Side-chain replacements in a nanobody designed against a META domain-containing protein

The target was a META domain-containing protein from Hydrogenophaga, possibly a single domain of it.

Target sequence: MKTLSVVLGLSAVLAGCGHQPQSLPTLASLQALPGTQWVPADPALALLPLGQRPELQFVSPTQVIGHSGCNRFAGALHLGGGGLQMGPLAGTRRACTDELMVVESRVLRALDATRGGRLEPGQLVLLDARGAELMRWVQRH

Starting nanobody, numbered sequentially rather than by an antibody scheme: QVQLQESGGGLVQPGGSLRLSCAASGSHRTKPAHGWYRQPPGKQREWVATIVSDDQTEYADSVKGRFAISRDNAKNTVYLQMNDLKPEDTAVYYCNALKWMWNSWGQGTQVTVSS

All structures were modelled, and every effect on binding described here is a prediction, not a measurement.

The first mutant, L98V/W102Y, altered CDR3, where L98 lay against target V59 and W102 against target Q37. Predicted affinity was essentially unchanged, and the starting design remained the running best. The nanobody shifted so that V98 met target Q57, which Y102 only grazed. Framework residues Y37 and Q44 traded their hydrogen bonds for new ones to the target backbone, which may have offset the losses.

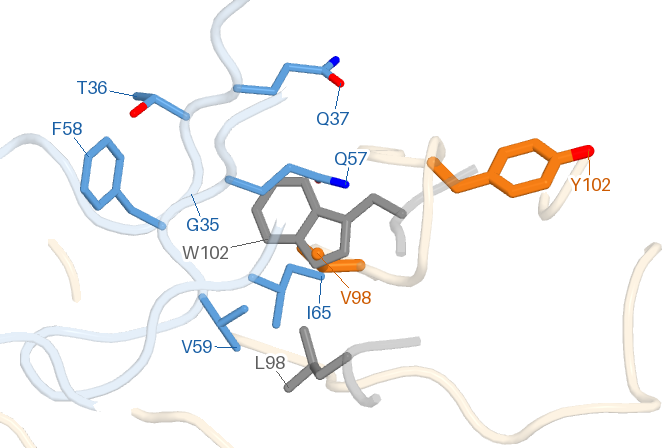
L98V/W102Y beside target Q37, Q57 and V59, with old side chains in gray, new ones in orange and target residues in blue. Here and below, any dashes link polar atoms that lie close in one sampled model; the text follows the consensus of the predictions, so the two can differ.

In E58L/K99S, the CDR2 replacement removed a glutamate that hydrogen-bonded to target S60 and T62, while K99 in CDR3 had no lasting contact. The pair was predicted to weaken binding and was dropped. The mutant could not be placed reliably on the target. Leucine cannot accept hydrogen bonds from those hydroxyls, a plausible cost in this pose, although K99S may also have contributed.

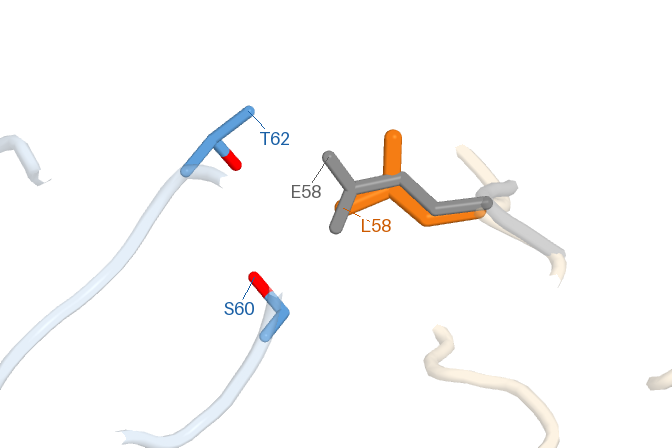
E58L near target S60 and T62, with the mutant superimposed on the earlier pose.

T50L/L98W enlarged T50, a CDR2 residue that brushed target V59 and S60, together with L98, which rested on V59. Predicted affinity fell sharply, and neither replacement was kept. No dependable binding mode emerged. Two bulkier side chains directed at the same stretch of target strand may have left too little room for the surfaces to meet.

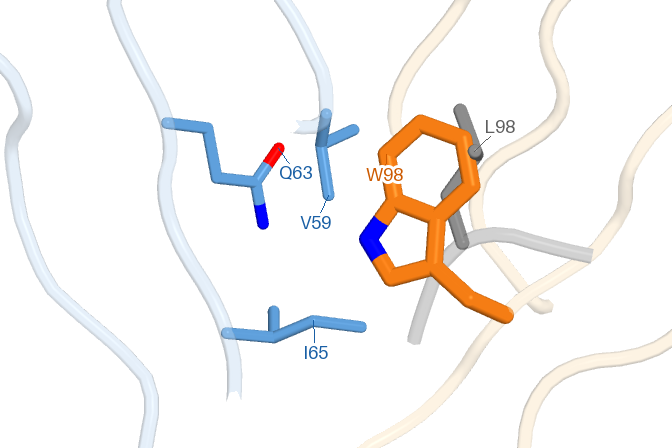
L98W near target V59, Q63 and I65, with the mutant superimposed on the earlier pose.

The next mutant was T50R/E58M/W100F/M101T. Besides T50 and the hydrogen-bonding E58, it changed two CDR3 residues: W100, which had no stable contact, and M101, which skimmed target E55, Q57, I65, H67 and R72. The predicted effect was strongly negative, and the starting design stood. With no trustworthy pose, the cause could not be assigned, though this mutant repeated two features of earlier losses, a larger residue at 50 and removal of the carboxylate at 58.

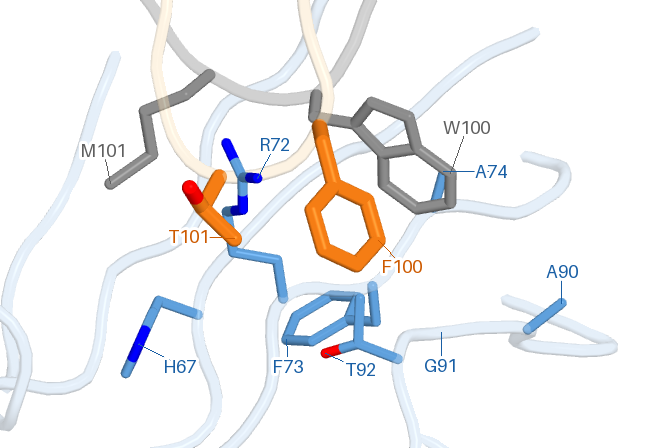
W100F/M101T near target R72, F73, A74 and G91, with the mutant superimposed on the earlier pose.

L98H/M101Q put polar side chains in place of the leucine on target V59 and the loosely engaged methionine. This mutant was predicted to bind much more weakly and was discarded. Its position on the target was uncertain. Histidine and glutamine are costly to bury without hydrogen-bonding partners, so either might have been a poor match for the nonpolar V59 and I65.

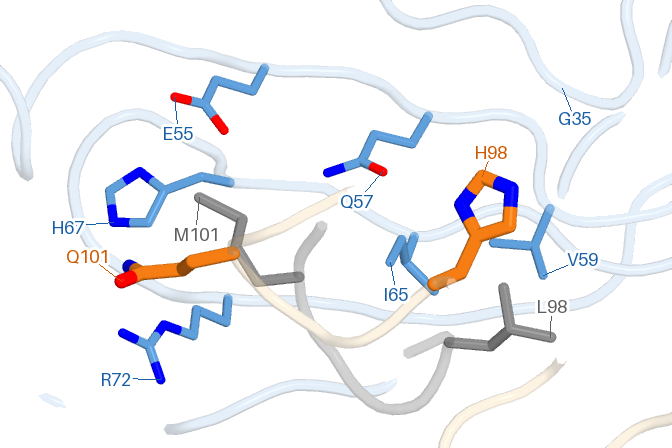
L98H/M101Q near target Q57, V59, I65 and R72.

M101F/W102D exchanged the same methionine for an aromatic ring, and the tryptophan on target Q37 for an acid. The modelled interface improved, and this mutant became the running best. F101 settled against target Q37, V39 and E55, while D102 found no regular partner. Elsewhere, binder T50, E58 and W100 gained packing against target S60, T62 and I65, respectively. The rigid ring probably offered a firmer contact than methionine had, but the two replacements were not tested separately.

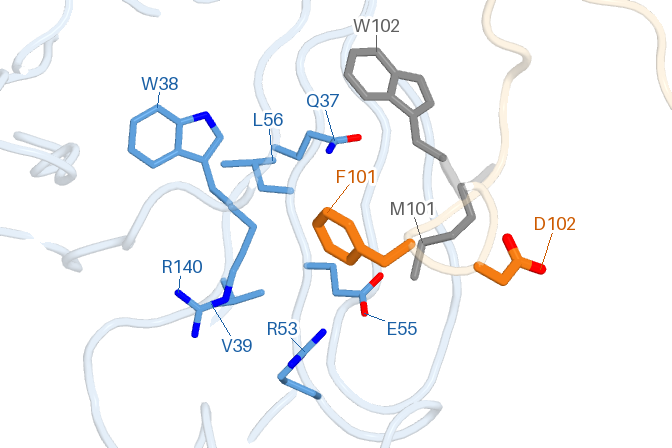
M101F/W102D near target Q37, V39 and E55, with the previous binder superimposed on the new pose.

On this background, V52E/N103L changed a CDR2 valine in marginal contact with target Q63 and a CDR3 asparagine that had no consistent partner. Predicted affinity rose substantially, and both replacements passed into the running best. The pose shifted, with L103 lying against target V59 and I65 and E52 only lightly touching T62 and Q63. Binder L98 reached target Q63, W100 reached G91, and R45 hydrogen-bonded to the backbone of G35, while W47, T50 and E58 lost contacts with target S60. Covering exposed valine and isoleucine with a leucine seemed the likeliest source of the gain, although a share for E52 could not be excluded.

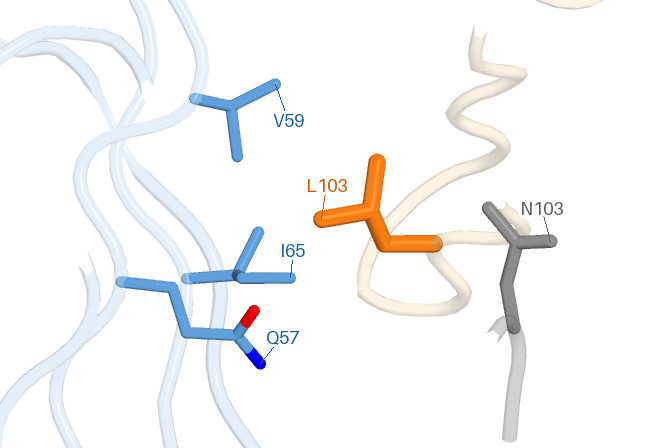
N103L near target Q57, V59 and I65, with the previous binder superimposed on the new pose.

A33S/Q56S added a hydroxyl to A33 in CDR1, which just reached target Q63, and shortened Q56, a CDR2 residue without a steady partner. The predicted effect was neutral, so the running best was retained. S33 formed a hydrogen bond to Q63 and S56 stayed unengaged, while binder R45 lost its bond to target G35. One polar contact may simply have balanced the other.

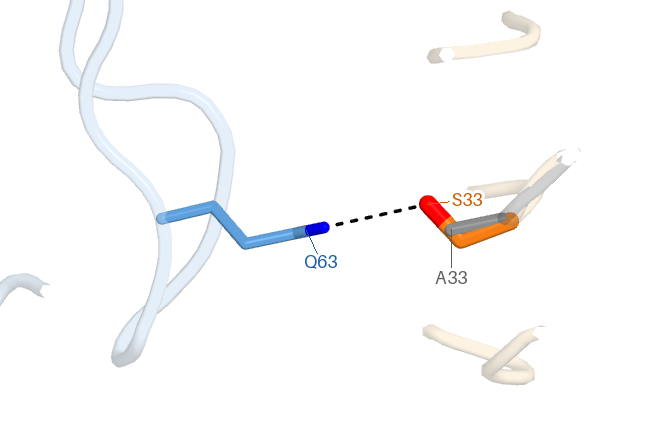
A33S beside target Q63.

E52Q/E58Y/W100L/L103T involved both CDR2 glutamates, E52 at the edge of target T62 and Q63 and E58 now without a stable contact. It also replaced W100 on target G91 and L103 on V59 and I65. The modelled interface deteriorated markedly, and the mutant was set aside. No pose could be assigned with confidence. L103T was a reasonable suspect, since a short, polar threonine would cover the hydrophobic patch poorly, but the other replacements confounded the comparison.

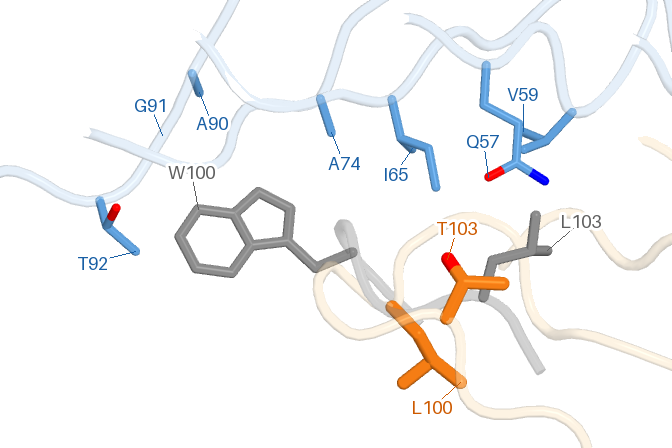
W100L/L103T near target V59, I65, A74 and G91.

A33S/Q56S/E58Y/W100K combined the two serines with replacements of the unengaged E58 and of W100, which lay on target G91. It was predicted to bind more tightly, and all four were carried forward in the running best. S33 again hydrogen-bonded to target Q63, Y58 rested on T62, and binder T50 regained S60. K100 only skirted target I65 and A74, while binder F101 left I65 and gained A74 and G91. Binder Q44 and R45 lost hydrogen bonds to the target backbone. Because the serines alone had been neutral, the gain probably depended on E58Y, W100K or both. Tyrosine supplied a broad contact surface, and removing the tryptophan may have freed room for F101.

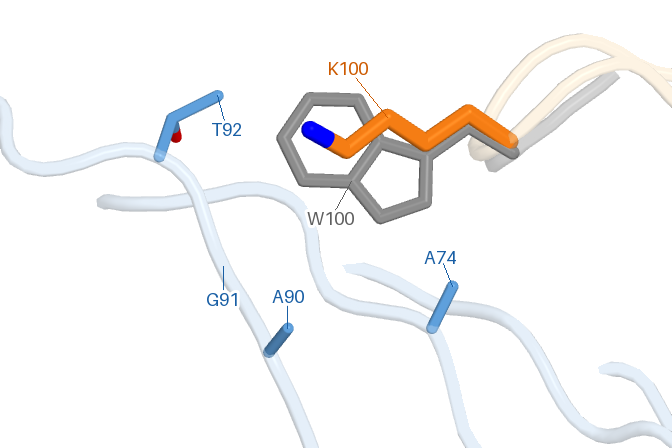
W100K near target A74, A90, G91 and T92.

H34L/D54N altered a CDR1 histidine and a CDR2 aspartate, neither in sustained contact with the target. Predicted affinity held level, and the pair was not adopted. Both new side chains stayed clear of the target, and an added contact between binder Q44 and target H141 brought no evident benefit.

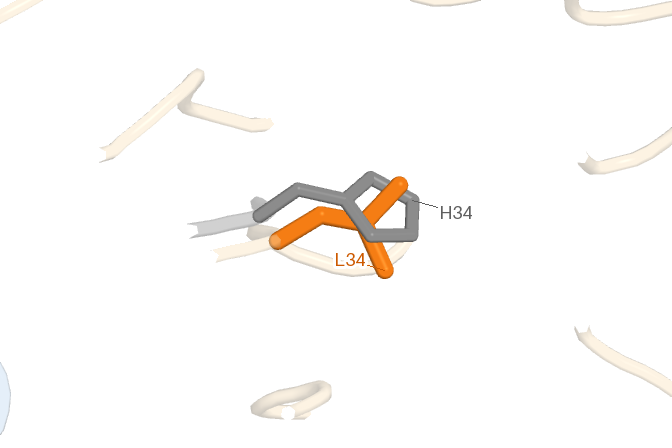
H34L, with no target residue close enough to be drawn.

T30S/H34L paired the same histidine replacement with a change at T30, another CDR1 residue outside the interface. The modelled interface was no better or worse, leaving the running best in place. Neither new residue engaged the target, and a hydrogen bond from the backbone of binder F101 to target R72 appeared to add little.

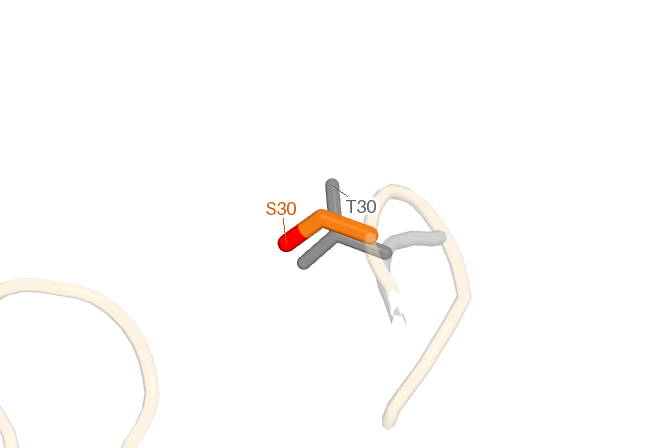
T30S, with no target residue within drawing distance.

K31I/P32K moved a positive charge along CDR1 and removed a proline, at positions with no persistent target contact. It was predicted to leave binding much as it was and was not retained. I31 and K32 also made no lasting contact, which probably explained their small influence, although binder L98 slipped off target V59.

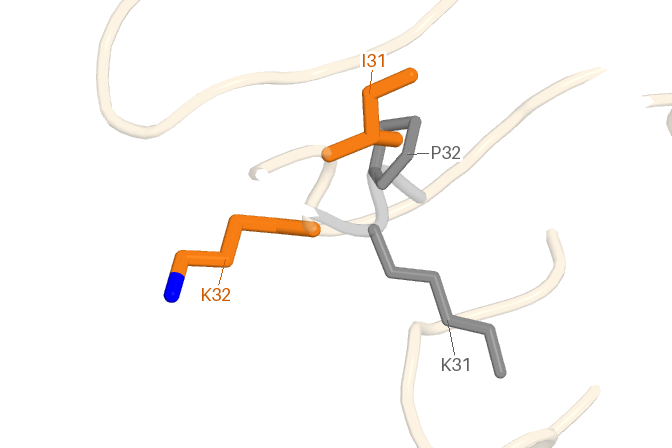
K31I/P32K, with no target residue near enough to show.

F101L/L103I made two hydrophobic exchanges in CDR3. In the running best, F101 lay across target R72, F73, A74, A90, G91 and T92, and L103 covered V59 and I65. The pair was predicted to weaken binding greatly and was rejected. L101 kept R72, F73, A74 and G91 but no longer reached A90 or T92, whereas I103 kept the same partners as leucine. This pointed to the loss of the broad, flat ring, though the different branching of isoleucine may also have fitted less well.

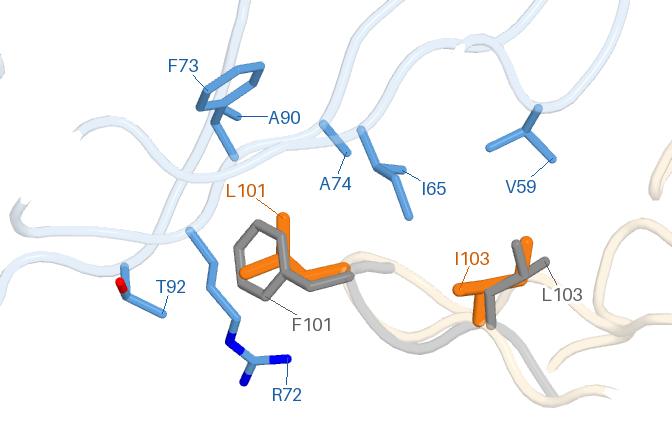
F101L/L103I near target V59, I65, R72, F73, A74, A90 and T92.

H34F/E52D/K100M/L103T changed the non-contacting H34, shortened E52, which by now hydrogen-bonded to target T62, and replaced both the loosely placed K100 and L103 on target V59 and I65. Predicted affinity dropped steeply, and the running best was kept. The modelled placement was unreliable. Aspartate may have been too short to reach T62, and threonine at 103 again accompanied a large loss. Both mutants containing L103T also altered positions 52 and 100, however, so its role remained an inference.

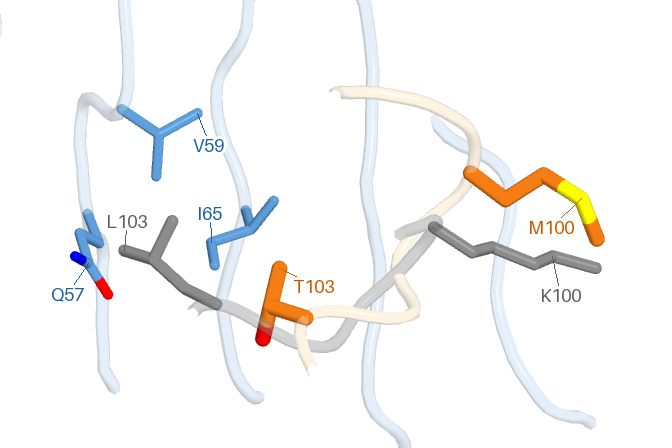
K100M/L103T near target Q57, V59 and I65.

H28V/P32K replaced two CDR1 residues that stood apart from the target. The predicted effect was negligible, and neither was carried forward. V28 and K32 were equally unengaged. Binder Q44 switched its hydrogen bond from target Q139 to H141, Y58 gained target P61, and L98 lost target V59, adjustments that apparently cancelled out.

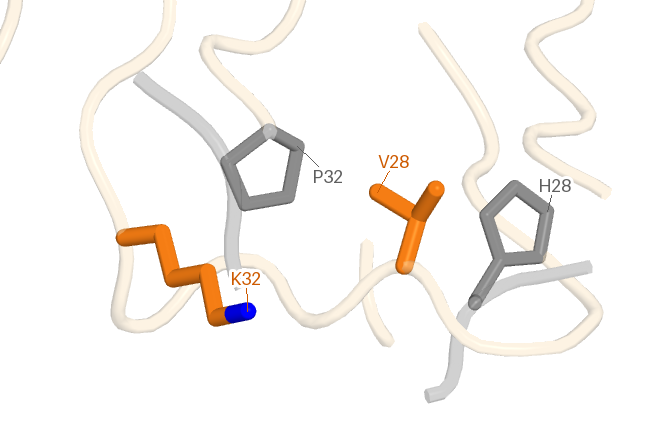
H28V/P32K, with no target residue close enough to be drawn.

P32K/S53N combined the proline replacement with one at S53 in CDR2, which likewise lacked a regular partner. Predicted affinity did not move appreciably, and the running best stayed the same. Neither new side chain took hold of the target, consistent with both positions lying outside the binding surface.

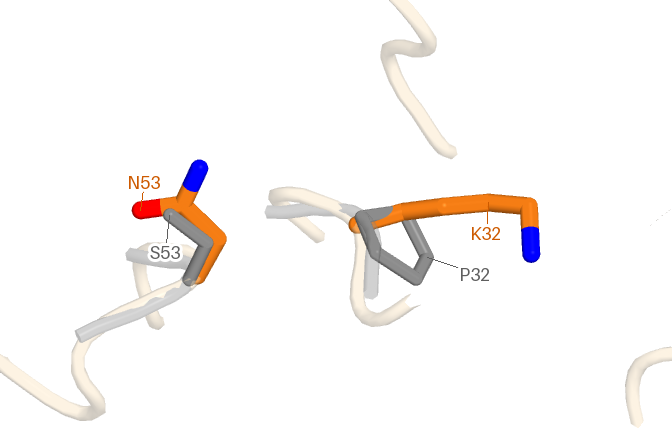
P32K/S53N, with no target residue in range of the close-up.

The best design overall therefore carried A33S/V52E/Q56S/E58Y/W100K/M101F/W102D/N103L. It had a confidently modelled interface and was predicted to bind much more tightly than the starting nanobody.

Final sequence: QVQLQESGGGLVQPGGSLRLSCAASGSHRTKPSHGWYRQPPGKQREWVATIESDDSTYYADSVKGRFAISRDNAKNTVYLQMNDLKPEDTAVYYCNALKKFDLSWGQGTQVTVSS

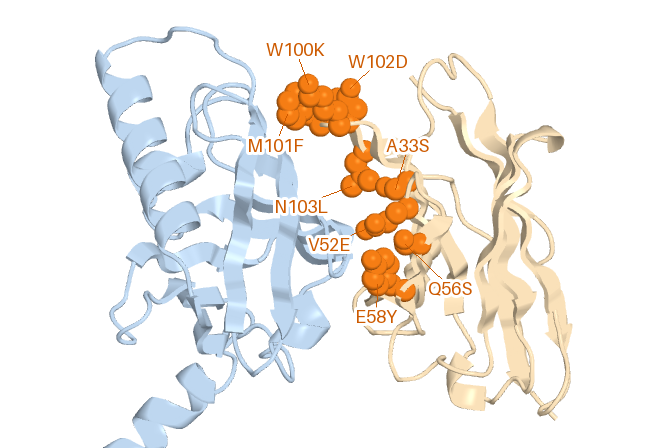
The whole final complex, with the target in pale blue, the binder in pale orange and side chains that differ from the start as orange spheres.

Taken together, the predictions favored a binder whose CDR3 covered two neighboring patches on the target's strands. Leucines at binder positions 98 and 103 suited the hydrophobic V59 and I65, and an aromatic ring at 101 suited the surface formed by R72, F73, A74, A90, G91 and T92. Beside that ring, binder D102 formed a salt bridge with target R72 in the final model, while position 100 did not need to be aromatic.

Along the target's polar stretch from S60 to Q63, the favored design had a small threonine at 50 against S60, a glutamate at 52 and a tyrosine at 58 on T62, and a serine at 33 hydrogen-bonded to Q63, although that bond brought no clear gain by itself. The unchanged framework completed the interface, with Y37 on target G35 and the backbone of V59, W47 on P34 and P61, and Q44 bonded to Q139.

The predictions disfavored mutants with larger residues at 50, tryptophan or histidine at 98, smaller or polar residues at 101, or threonine at 103, with the caution that each was seen only alongside other replacements. Even the conservative F101L/L103I pair was costly, suggesting that shape mattered as well as hydrophobicity. Replacements at binder positions 28, 30 to 32, 53 and 54, away from the target, offered no predicted benefit.